# Reshaping a minibinder against an IS200-like transposase domain

The site on this target, a transposase IS200-like domain-containing protein from a Planctomycetota bacterium, poses a mixed chemical problem. Aromatic side chains lie near basic ones and a glycine-rich loop, so a binder must bury nonpolar surface while finding partners for charges and exposed backbone groups. All structures and outcomes here are a model's predictions, and none is an experimental measurement.

Target sequence: MRYSDPLGYMFTVTTYGNWLHGDERGSHGRKGPIRFHPPNFRLRRWEESKLKHPPMVLNAAQRAVAREAIERECGHRGYTLRALNVRTNHFHAVILTKAPPERVLNGIKAWATRALREARLTGNEQSVWTKGGSRHWLWTEEDVHDACLYVNEGQGVDLPEG

Starting binder: MTEEEVEKAMKIIREGMNEYLGYDDFDDDDDDDDNNESYKIYKKIYKIFMSMLKLLEKLMEALQ

Co-folded model of the target and the binder:
Amino acid sequence: MRYSDPLGYMFTVTTYGNWLHGDERGSHGRKGPIRFHPPNFRLRRWEESKLKHPPMVLNAAQRAVAREAIERECGHRGYTLRALNVRTNHFHAVILTKAPPERVLNGIKAWATRALREARLTGNEQSVWTKGGSRHWLWTEEDVHDACLYVNEGQGVDLPEG
Amino acid sequence: MTEEEVEKAMKIIREGMNEYLGYDDFDDDDDDDDNNESYKIYKKIYKIFMSMLKLLEKLMEALQ
């Protein structure tokens, strides 16, 4: 726990054509993440006008399929999925593993996309998720607990069941 | 350095990782990763943070 190995991560991923504002960064980081690309919302809306496909907004069936795919990927890889909330324009996940965060994030995004295409809920050329995503290293059990509360409370009525 | 000082330094580095490396929008599937200067900088910074954590981990082990 005290070593250089985190317990896991909190991920936030937006759907294609929809970008999370910095105000949605949550409680950690305080100053916001460093970005290698401009984080300007007006610039992001201008970039939206250049999209090859319409912005992705997930309906109930799409959210259910995406959730199941992420749960299945975590099961196959042996990741402990502590919290998951899939919304119309993003998802949050708390995943415990020693695997590198890029591998975890890319895997769950890829399998969610594949599942949606296999269910014919999106076209094979339609991007589902933005490139990359947000990750937040969770170093202690307190960090994990706080992240789970954030994912569950930040998404409405899904409160933790003791 | 004392164990307390090492733990404090680790905390600072961990918080820095979340603050400075917590988001990316790089194209993970694109060959442009080799040509993306922002991605190269991100990876260098990540390596620096991990090296500092590893050094502090070794110091903690030596203090045990």
């Amino acid at each position: 726990m005290r070593y250089s190995d985190p317990l896991g991560y909190m991920f936030t991923v937006t759907t294609y054509g929809n970008w999370l504002h910095g105000d949605e960064r949550g409680s950690h980081g305080r100053k916001g993440p460093i970005r290698f690309h401009p984080p300007n919302f007006r610039l992001r809306r201008w970039e939206e006008s250049k999209l090859k496909h319409p912005p992705m907004v997930l309906n109930a069936a799409q959210r259910a399929v995406a959730r199941e795919a992420i749960e299945r990927e975590c099961g196959h890889r042996g990741y402990t999925l502590r919290a998951l909330n899939v919304r119309t324009n993003h998802f949050h996940a708390v995943i415990l593993t020693k695997a590198p965060p890029e591998r975890v994030l890319n895997g769950i995004k890829a399998w969610a996309t594949r599942a949606l295409r296999e269910a014919r809920l999106t076209g094979n050329e339609q991007s589902v998720w933005t490139k990359g995503g947000s990750r937040h290293w969770l170093w202690t059990e307190e960090d994990v607990h706080d992240a789970c509360l954030y994912v569950n409370e930040g998404q409405g009525v899904d409160l933790p069941e003791g | 350095m004392t164990e307390e000082e090492v733990e404090k330094a680790m905390k600072i580095i961990r918080e820095g990782m979340n603050e400075y490396l917590g988001y990316d929008d790089f194209d993970d599937d694109d060959d442009d990763d080799d040509n993306n200067e922002s991605y190269k900088i991100y990876k260098k910074i990540y390596k620096i943070f991990m090296s500092m954590l590893k050094l502090l981990e070794k110091l903690m082990e030596a203090l045990q």

The 64-residue binder has two helices joined by a long, acidic loop. At the start, its helices meet target Tyr3, Ser4, Trp137 and Trp139, while its loop follows target Gly132 through Arg135. Each trial modifies the running best, initially this design, and is compared with it.

## Trial 1

Asn18→Glu leaves the prediction about level and is not kept. In the first helix, binder Asn18 rests against target His136 and Trp137 and hydrogen-bonds to the Trp137 backbone. Glutamate preserves that bond and adds one to His136, but gives up the Trp137 packing as the pose shifts, perhaps an even trade.

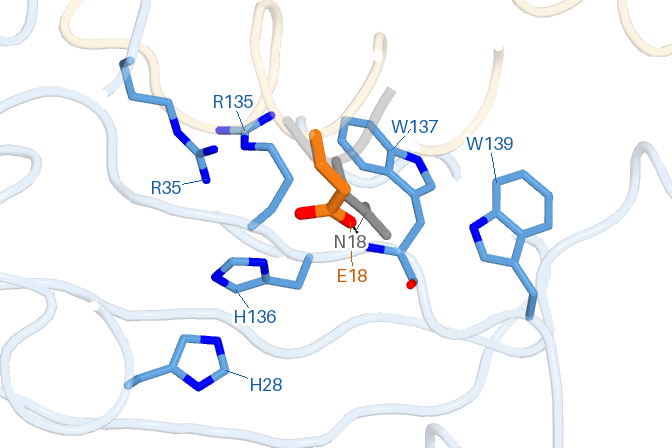
Asn18→Glu near target His136 and Trp137, with the old side chain gray, the new one orange and target residues blue. These views use one predicted model apiece and draw its polar contacts as dashes; the text counts only contacts that most of the models share.

## Trial 2

Met10→Ile is favored by the calculation and becomes the running best. The methionine, in the first helix, has no lasting partner, whereas isoleucine packs against target Tyr3. The pose adjusts, bringing binder Met50 against target Ser4. A branched, less flexible hydrocarbon plausibly makes a steadier seat for the tyrosine ring.

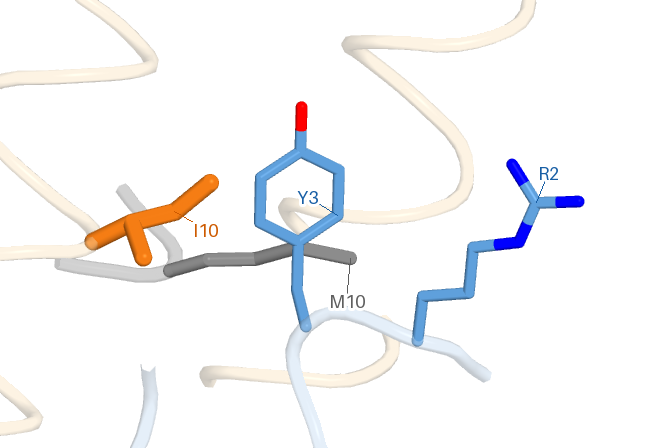
Met10→Ile beside target Arg2 and Tyr3.

## Trial 3

Arg14→Tyr + Tyr23→Arg makes little difference to the calculation and is dropped. In the first helix, Tyr14 reproduces arginine's packing on target Tyr3 and Trp139 and its bond to the Tyr3 backbone. In the loop, Arg23 loses tyrosine's contact with target Gly133 and Ser134. The pose moves, and binder Asp24 exchanges its salt bridge to target Arg135 for packing on Gly132 and Gly133. The changes' separate effects are unresolved.

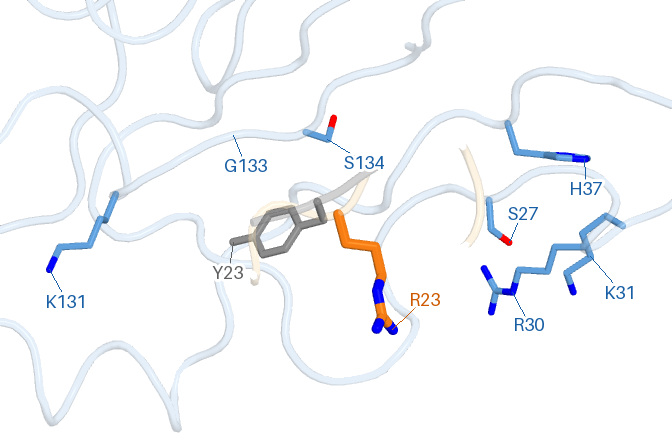
Tyr23→Arg near target Lys131, Gly133 and Ser134.

## Trial 4

Asp25→Gly is neutral in the calculation and is not retained. This loop aspartate only grazes target Lys131 and Gly132, and glycine similarly brushes Lys131 through Gly133. In this pose the side chain appears to contribute little.

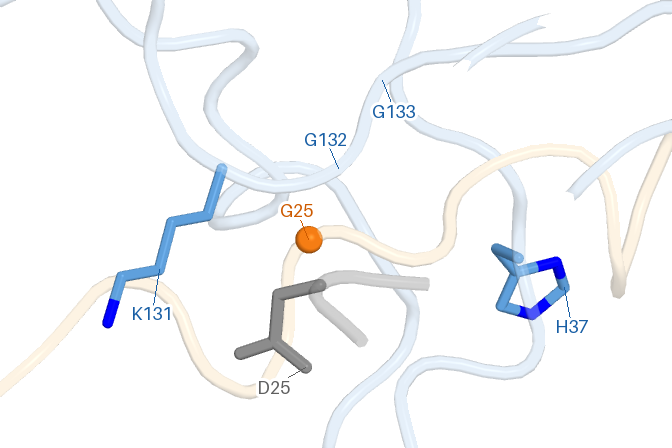
Asp25→Gly near target Lys131, Gly132 and Gly133.

## Trial 5

With Asp34→Glu the prediction hardly moves, so aspartate stays. Both acids sit in the loop without a stable target partner. The pose shifts and binder Gly22 loses its hydrogen bond to target Ser134, at no evident cost.

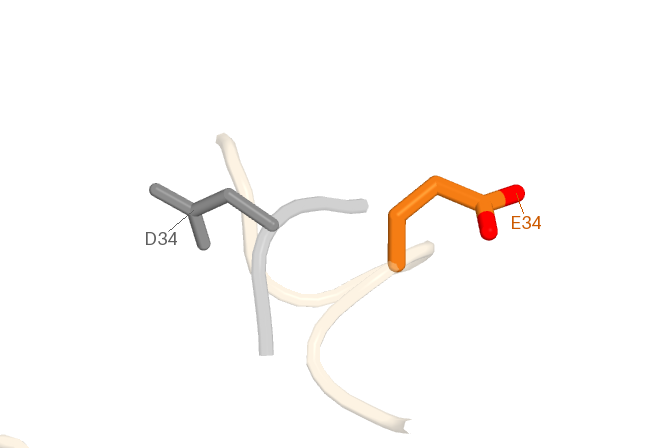
Asp34→Glu, with the old binder overlaid on the new pose and no target residue near enough to draw.

## Trial 6

The Asp24→Thr variant is predicted to bind more tightly and takes over as the running best. Both loop residues pair their backbone with that of target Gly133. Aspartate's salt bridge to target Arg135 gives way to a hydrogen bond plus packing, suggesting that a small polar group with some nonpolar surface suits this arginine better than a charge. Elsewhere, binder Glu57 gains a bond to the target Ser4 backbone, while binder Asn18 stops packing on target Trp137.

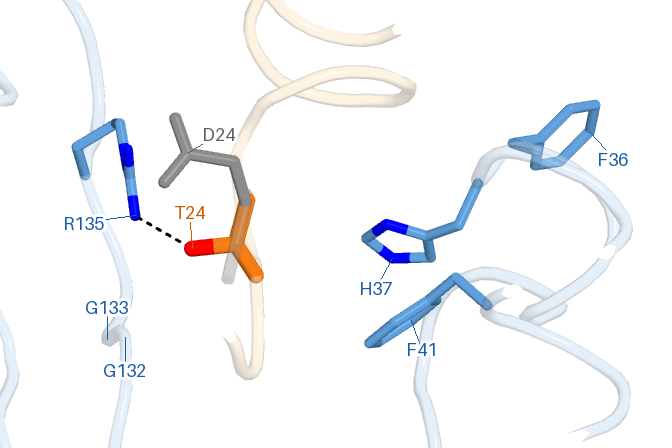
Asp24→Thr beside target Gly132, Gly133 and Arg135.

## Trial 7

Met17→Ile + Lys54→Arg comes out about even, and the pair is set aside. Like methionine, isoleucine in the first helix lies against target Trp137 and Trp139. Either base at position 54, in the second helix, scarcely reaches target Ser4. As the pose shifts, packing gained by binder Asn18 and Tyr23 may offset hydrogen bonds lost by binder Asn18 and Glu57.

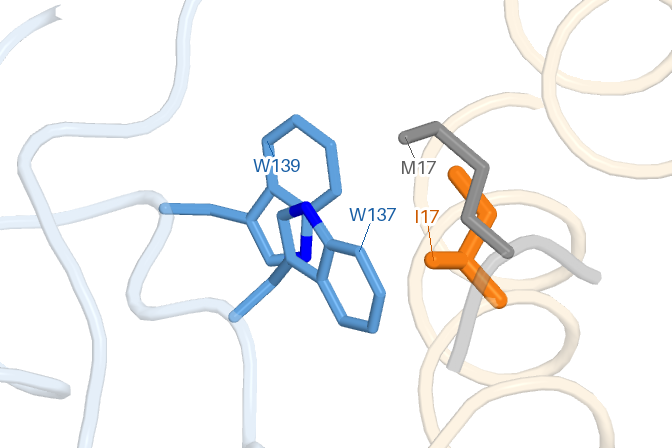
Met17→Ile beside target Trp137 and Trp139.

## Trial 8

Asp25→Gly, tried on the current running best, is disfavored by the calculation and discarded. Binder Asp25 now packs against target Phe41 and Trp46 and hydrogen-bonds to the latter, which glycine cannot reproduce. The pose shifts, binder Asp27 loses its links to target Lys109 and Gly132, and binder Asp28 loses its bond to target Asn106. The contrast with trial 4 suggests that this aspartate matters once the loop's position gives it partners.

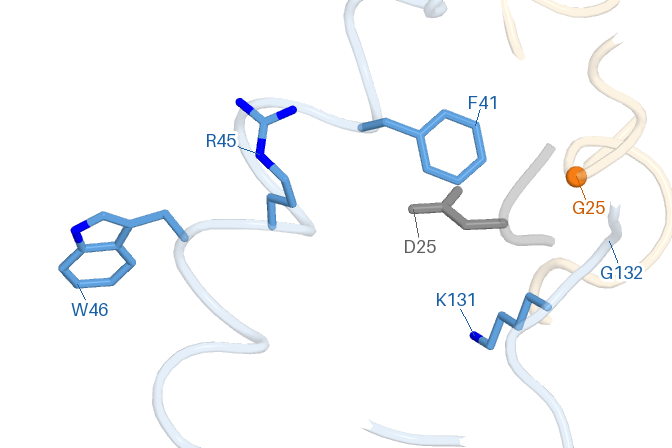
Asp25→Gly near target Phe41, Trp46, Lys131 and Gly132.

## Trial 9

The calculation is indifferent to Asn35→Ser + Tyr42→Phe, and neither change is kept. Serine gives up only a glancing loop contact with target Lys131. In the second helix, phenylalanine lacks the hydroxyl that bonds Tyr42 to target Arg135, so that bond appears dispensable, at least in this combination.

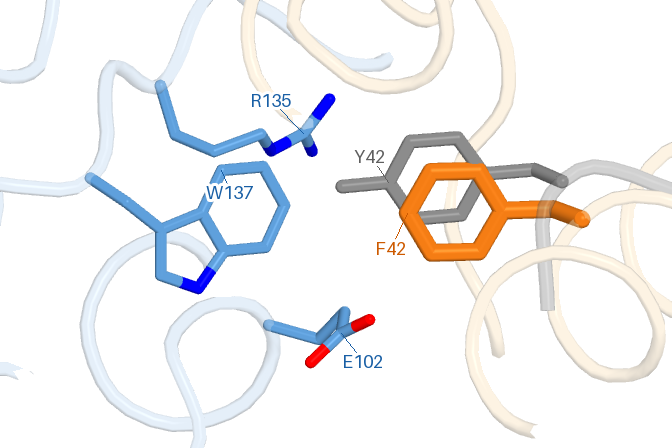
Tyr42→Phe near target Glu102, Arg135 and Trp137.

## Trial 10

Met17→Ile + Ile45→Lys is favored by the calculation, and both changes enter the running best. Ile17 again covers target Trp137 and Trp139, while neither residue at position 45, in the second helix, engages the target. In the shifted pose, binder Asn18 regains Trp137 packing and binder Glu57 bonds to the target Tyr3 backbone, though binder Arg14 stops packing on Tyr3. Lysine may suit an exposed position, but neither change is tested alone, so the credit cannot be assigned.

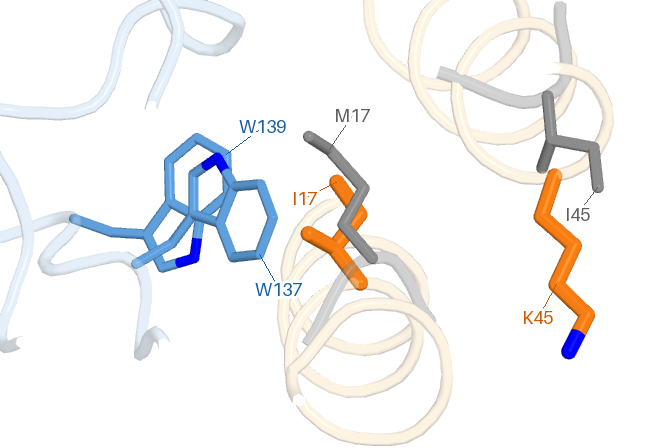
Met17→Ile + Ile45→Lys, shown with target Trp137 and Trp139.

## Trial 11

Arg14→Tyr alone is predicted to bind more weakly, so arginine remains. Tyrosine keeps the bond to the target Tyr3 backbone and the Trp139 contact, and adds Tyr3 packing. However, binder Glu57 loses its bonds to the backbone of target Tyr3 and Ser4, and binder Phe26 its backbone pairing with target Gly132. The cost may be indirect and dependent on context, since the same change is tolerated within the pair in trial 3.

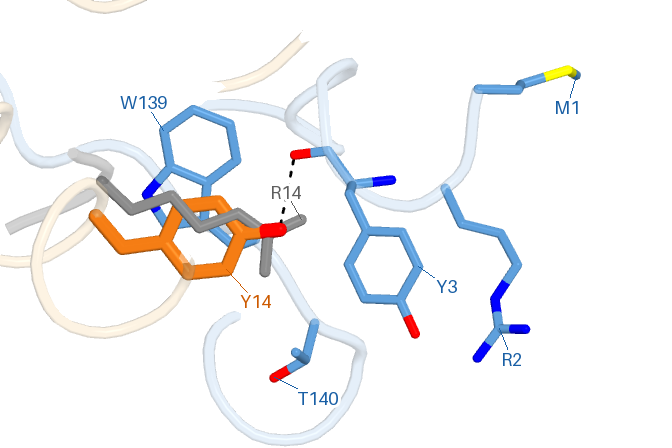
Arg14→Tyr beside target Arg2, Tyr3 and Trp139.

## Trial 12

The calculation disfavors Arg14→Lys, which is rejected. Lysine retains the charge and the packing on target Trp139 but misses the Tyr3 backbone, and binder Glu57 loses its bond to the target Ser4 backbone. Charge alone seems insufficient, and arginine's longer reach and broad guanidinium group may support these bonds.

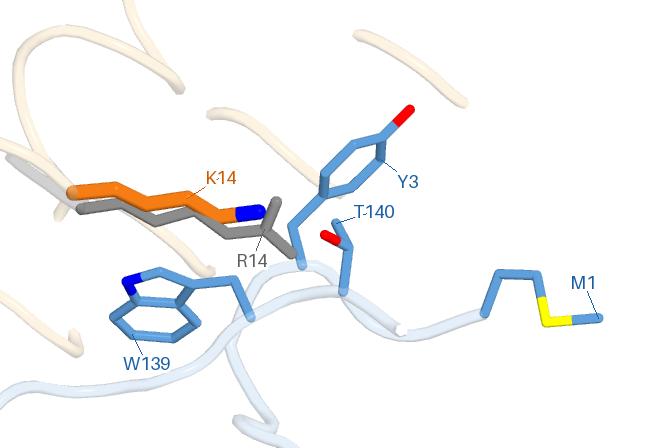
Arg14→Lys beside target Tyr3 and Trp139.

## Trial 13

Tighter binding is predicted for Met50→Phe, which is carried forward. From the second helix, methionine only skims target Ser4, whereas phenylalanine packs against target Trp137 and Trp139. Its broad ring probably buries more of the tryptophan surface that binder Ile17 covers from the other helix.

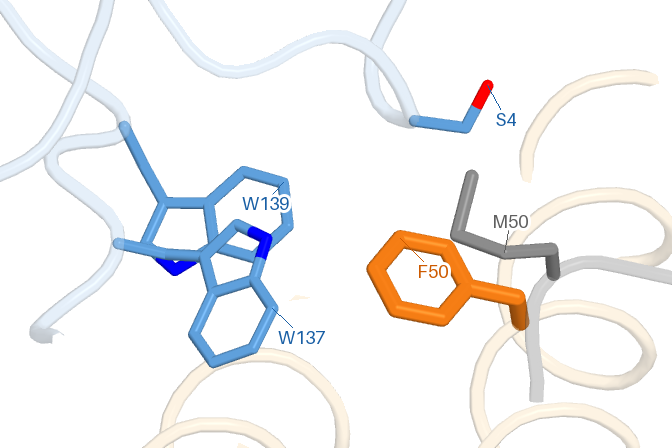
Met50→Phe beside target Ser4, Trp137 and Trp139.

## Trial 14

Ser38→Ala leaves the prediction essentially unchanged and is not adopted. Alanine generally suits helices, but neither residue at this second-helix position has a persistent target contact.

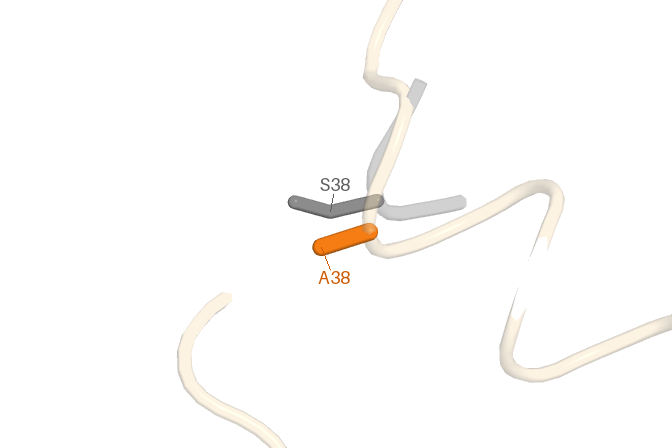
Ser38→Ala, with no target residue near enough to draw.

## Trial 15

Ile17→Leu is predicted to bind more weakly, and isoleucine stays. Both isomers touch target Trp137 and Trp139. With leucine, binder Asn18 loses its Trp137 packing, although binder Tyr23, Asp28 and Tyr46 gain contacts. The different branching may fit the tryptophans less well, but the contacts do not settle the cause.

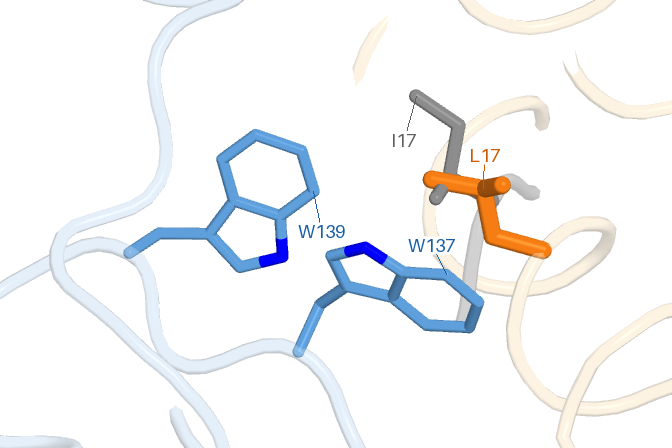
Ile17→Leu beside target Trp137 and Trp139.

## Trial 16

Thr24→Ile is strongly disfavored by the calculation and is abandoned. Isoleucine keeps the backbone pairing with target Gly133 and packs on Arg135, but cannot hydrogen-bond to that side chain. The pose shifts, binder Asp28 leaves target Glu102, and binder Glu57 loses its bonds to the backbone of target Tyr3 and Ser4. Aspartate and threonine both offer Arg135 an oxygen, which likely helps hold the binder in place.

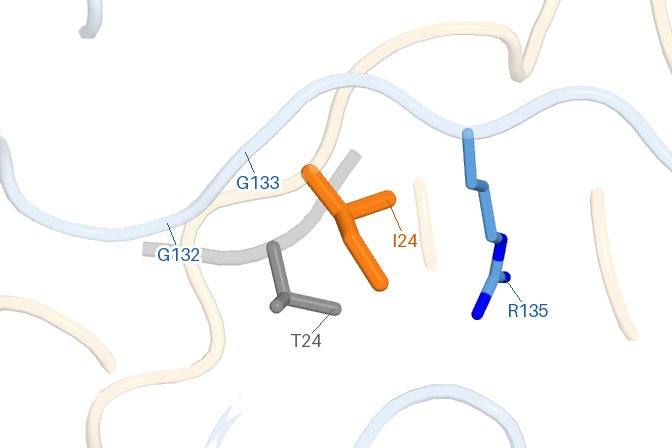
Thr24→Ile beside target Gly132, Gly133 and Arg135.

## Trial 17

Gly16→Ser has no clear effect on the prediction and is left out. Neither residue at this first-helix position makes sustained contact with the target, so the added hydroxyl finds no partner there.

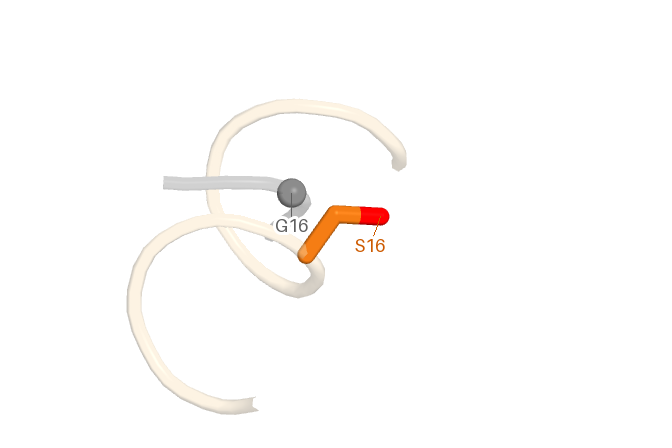
Gly16→Ser, with no target residue close enough to show.

## Trial 18

Lys54→Arg alone is neutral in the calculation, and lysine is retained. Both side chains make only marginal contact with target Ser4, and the charge is unchanged.

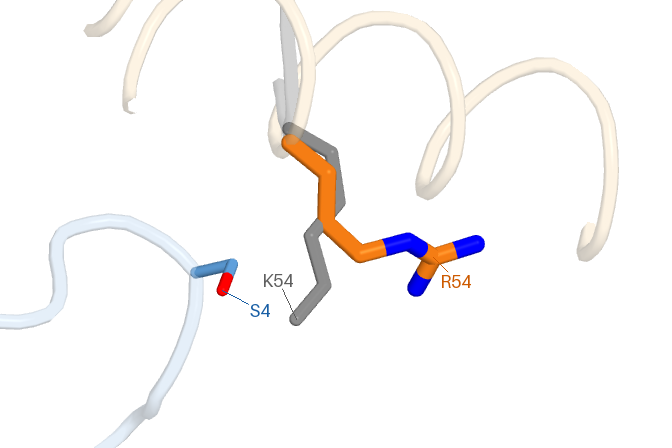
Lys54→Arg near target Ser4.

## The resulting design

The overall best comes from trial 13 and carries Met10→Ile + Met17→Ile + Asp24→Thr + Ile45→Lys + Met50→Phe. It is predicted to bind much more tightly than the starting design, with a confidently modelled interface.

Final binder: MTEEEVEKAIKIIREGINEYLGYTDFDDDDDDDDNNESYKIYKKKYKIFFSMLKLLEKLMEALQ

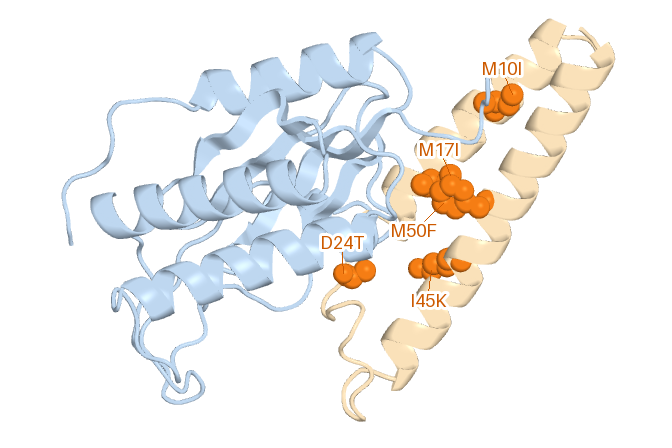
The final complex, with the target pale blue, the binder pale orange and side chains that differ from the start as orange spheres.

## What this target wants from a binder

The predictions favor nonpolar cover for the target's aromatic residues. Binder Ile10 packs on target Tyr3, while binder Phe50 and Ile17 cover target Trp137 and Trp139, joined by binder Leu21 and Leu53, which are not varied here. Shape appears to matter, since leucine at position 17 fares worse than isoleucine.

Around that patch, the calculation favors well-placed hydrogen bonds. Binder Arg14 and Glu57 engage the backbone of the target's N-terminal segment, and binder Asn18 that of target Trp137. Binder position 24 does best with small, polar threonine, pairing with target Gly133 and bonding to Arg135. In the binder's acidic loop, Asp27 and Asp30 form salt bridges with target Lys109 and Lys131, respectively.

The predictions argue most strongly against a purely hydrocarbon side chain at binder position 24, and also against lysine or tyrosine alone at 14 and glycine at 25 once that aspartate has partners. Conservative changes at binder positions 16, 34, 38 and 54, which have little or no target contact, offer no predicted gain.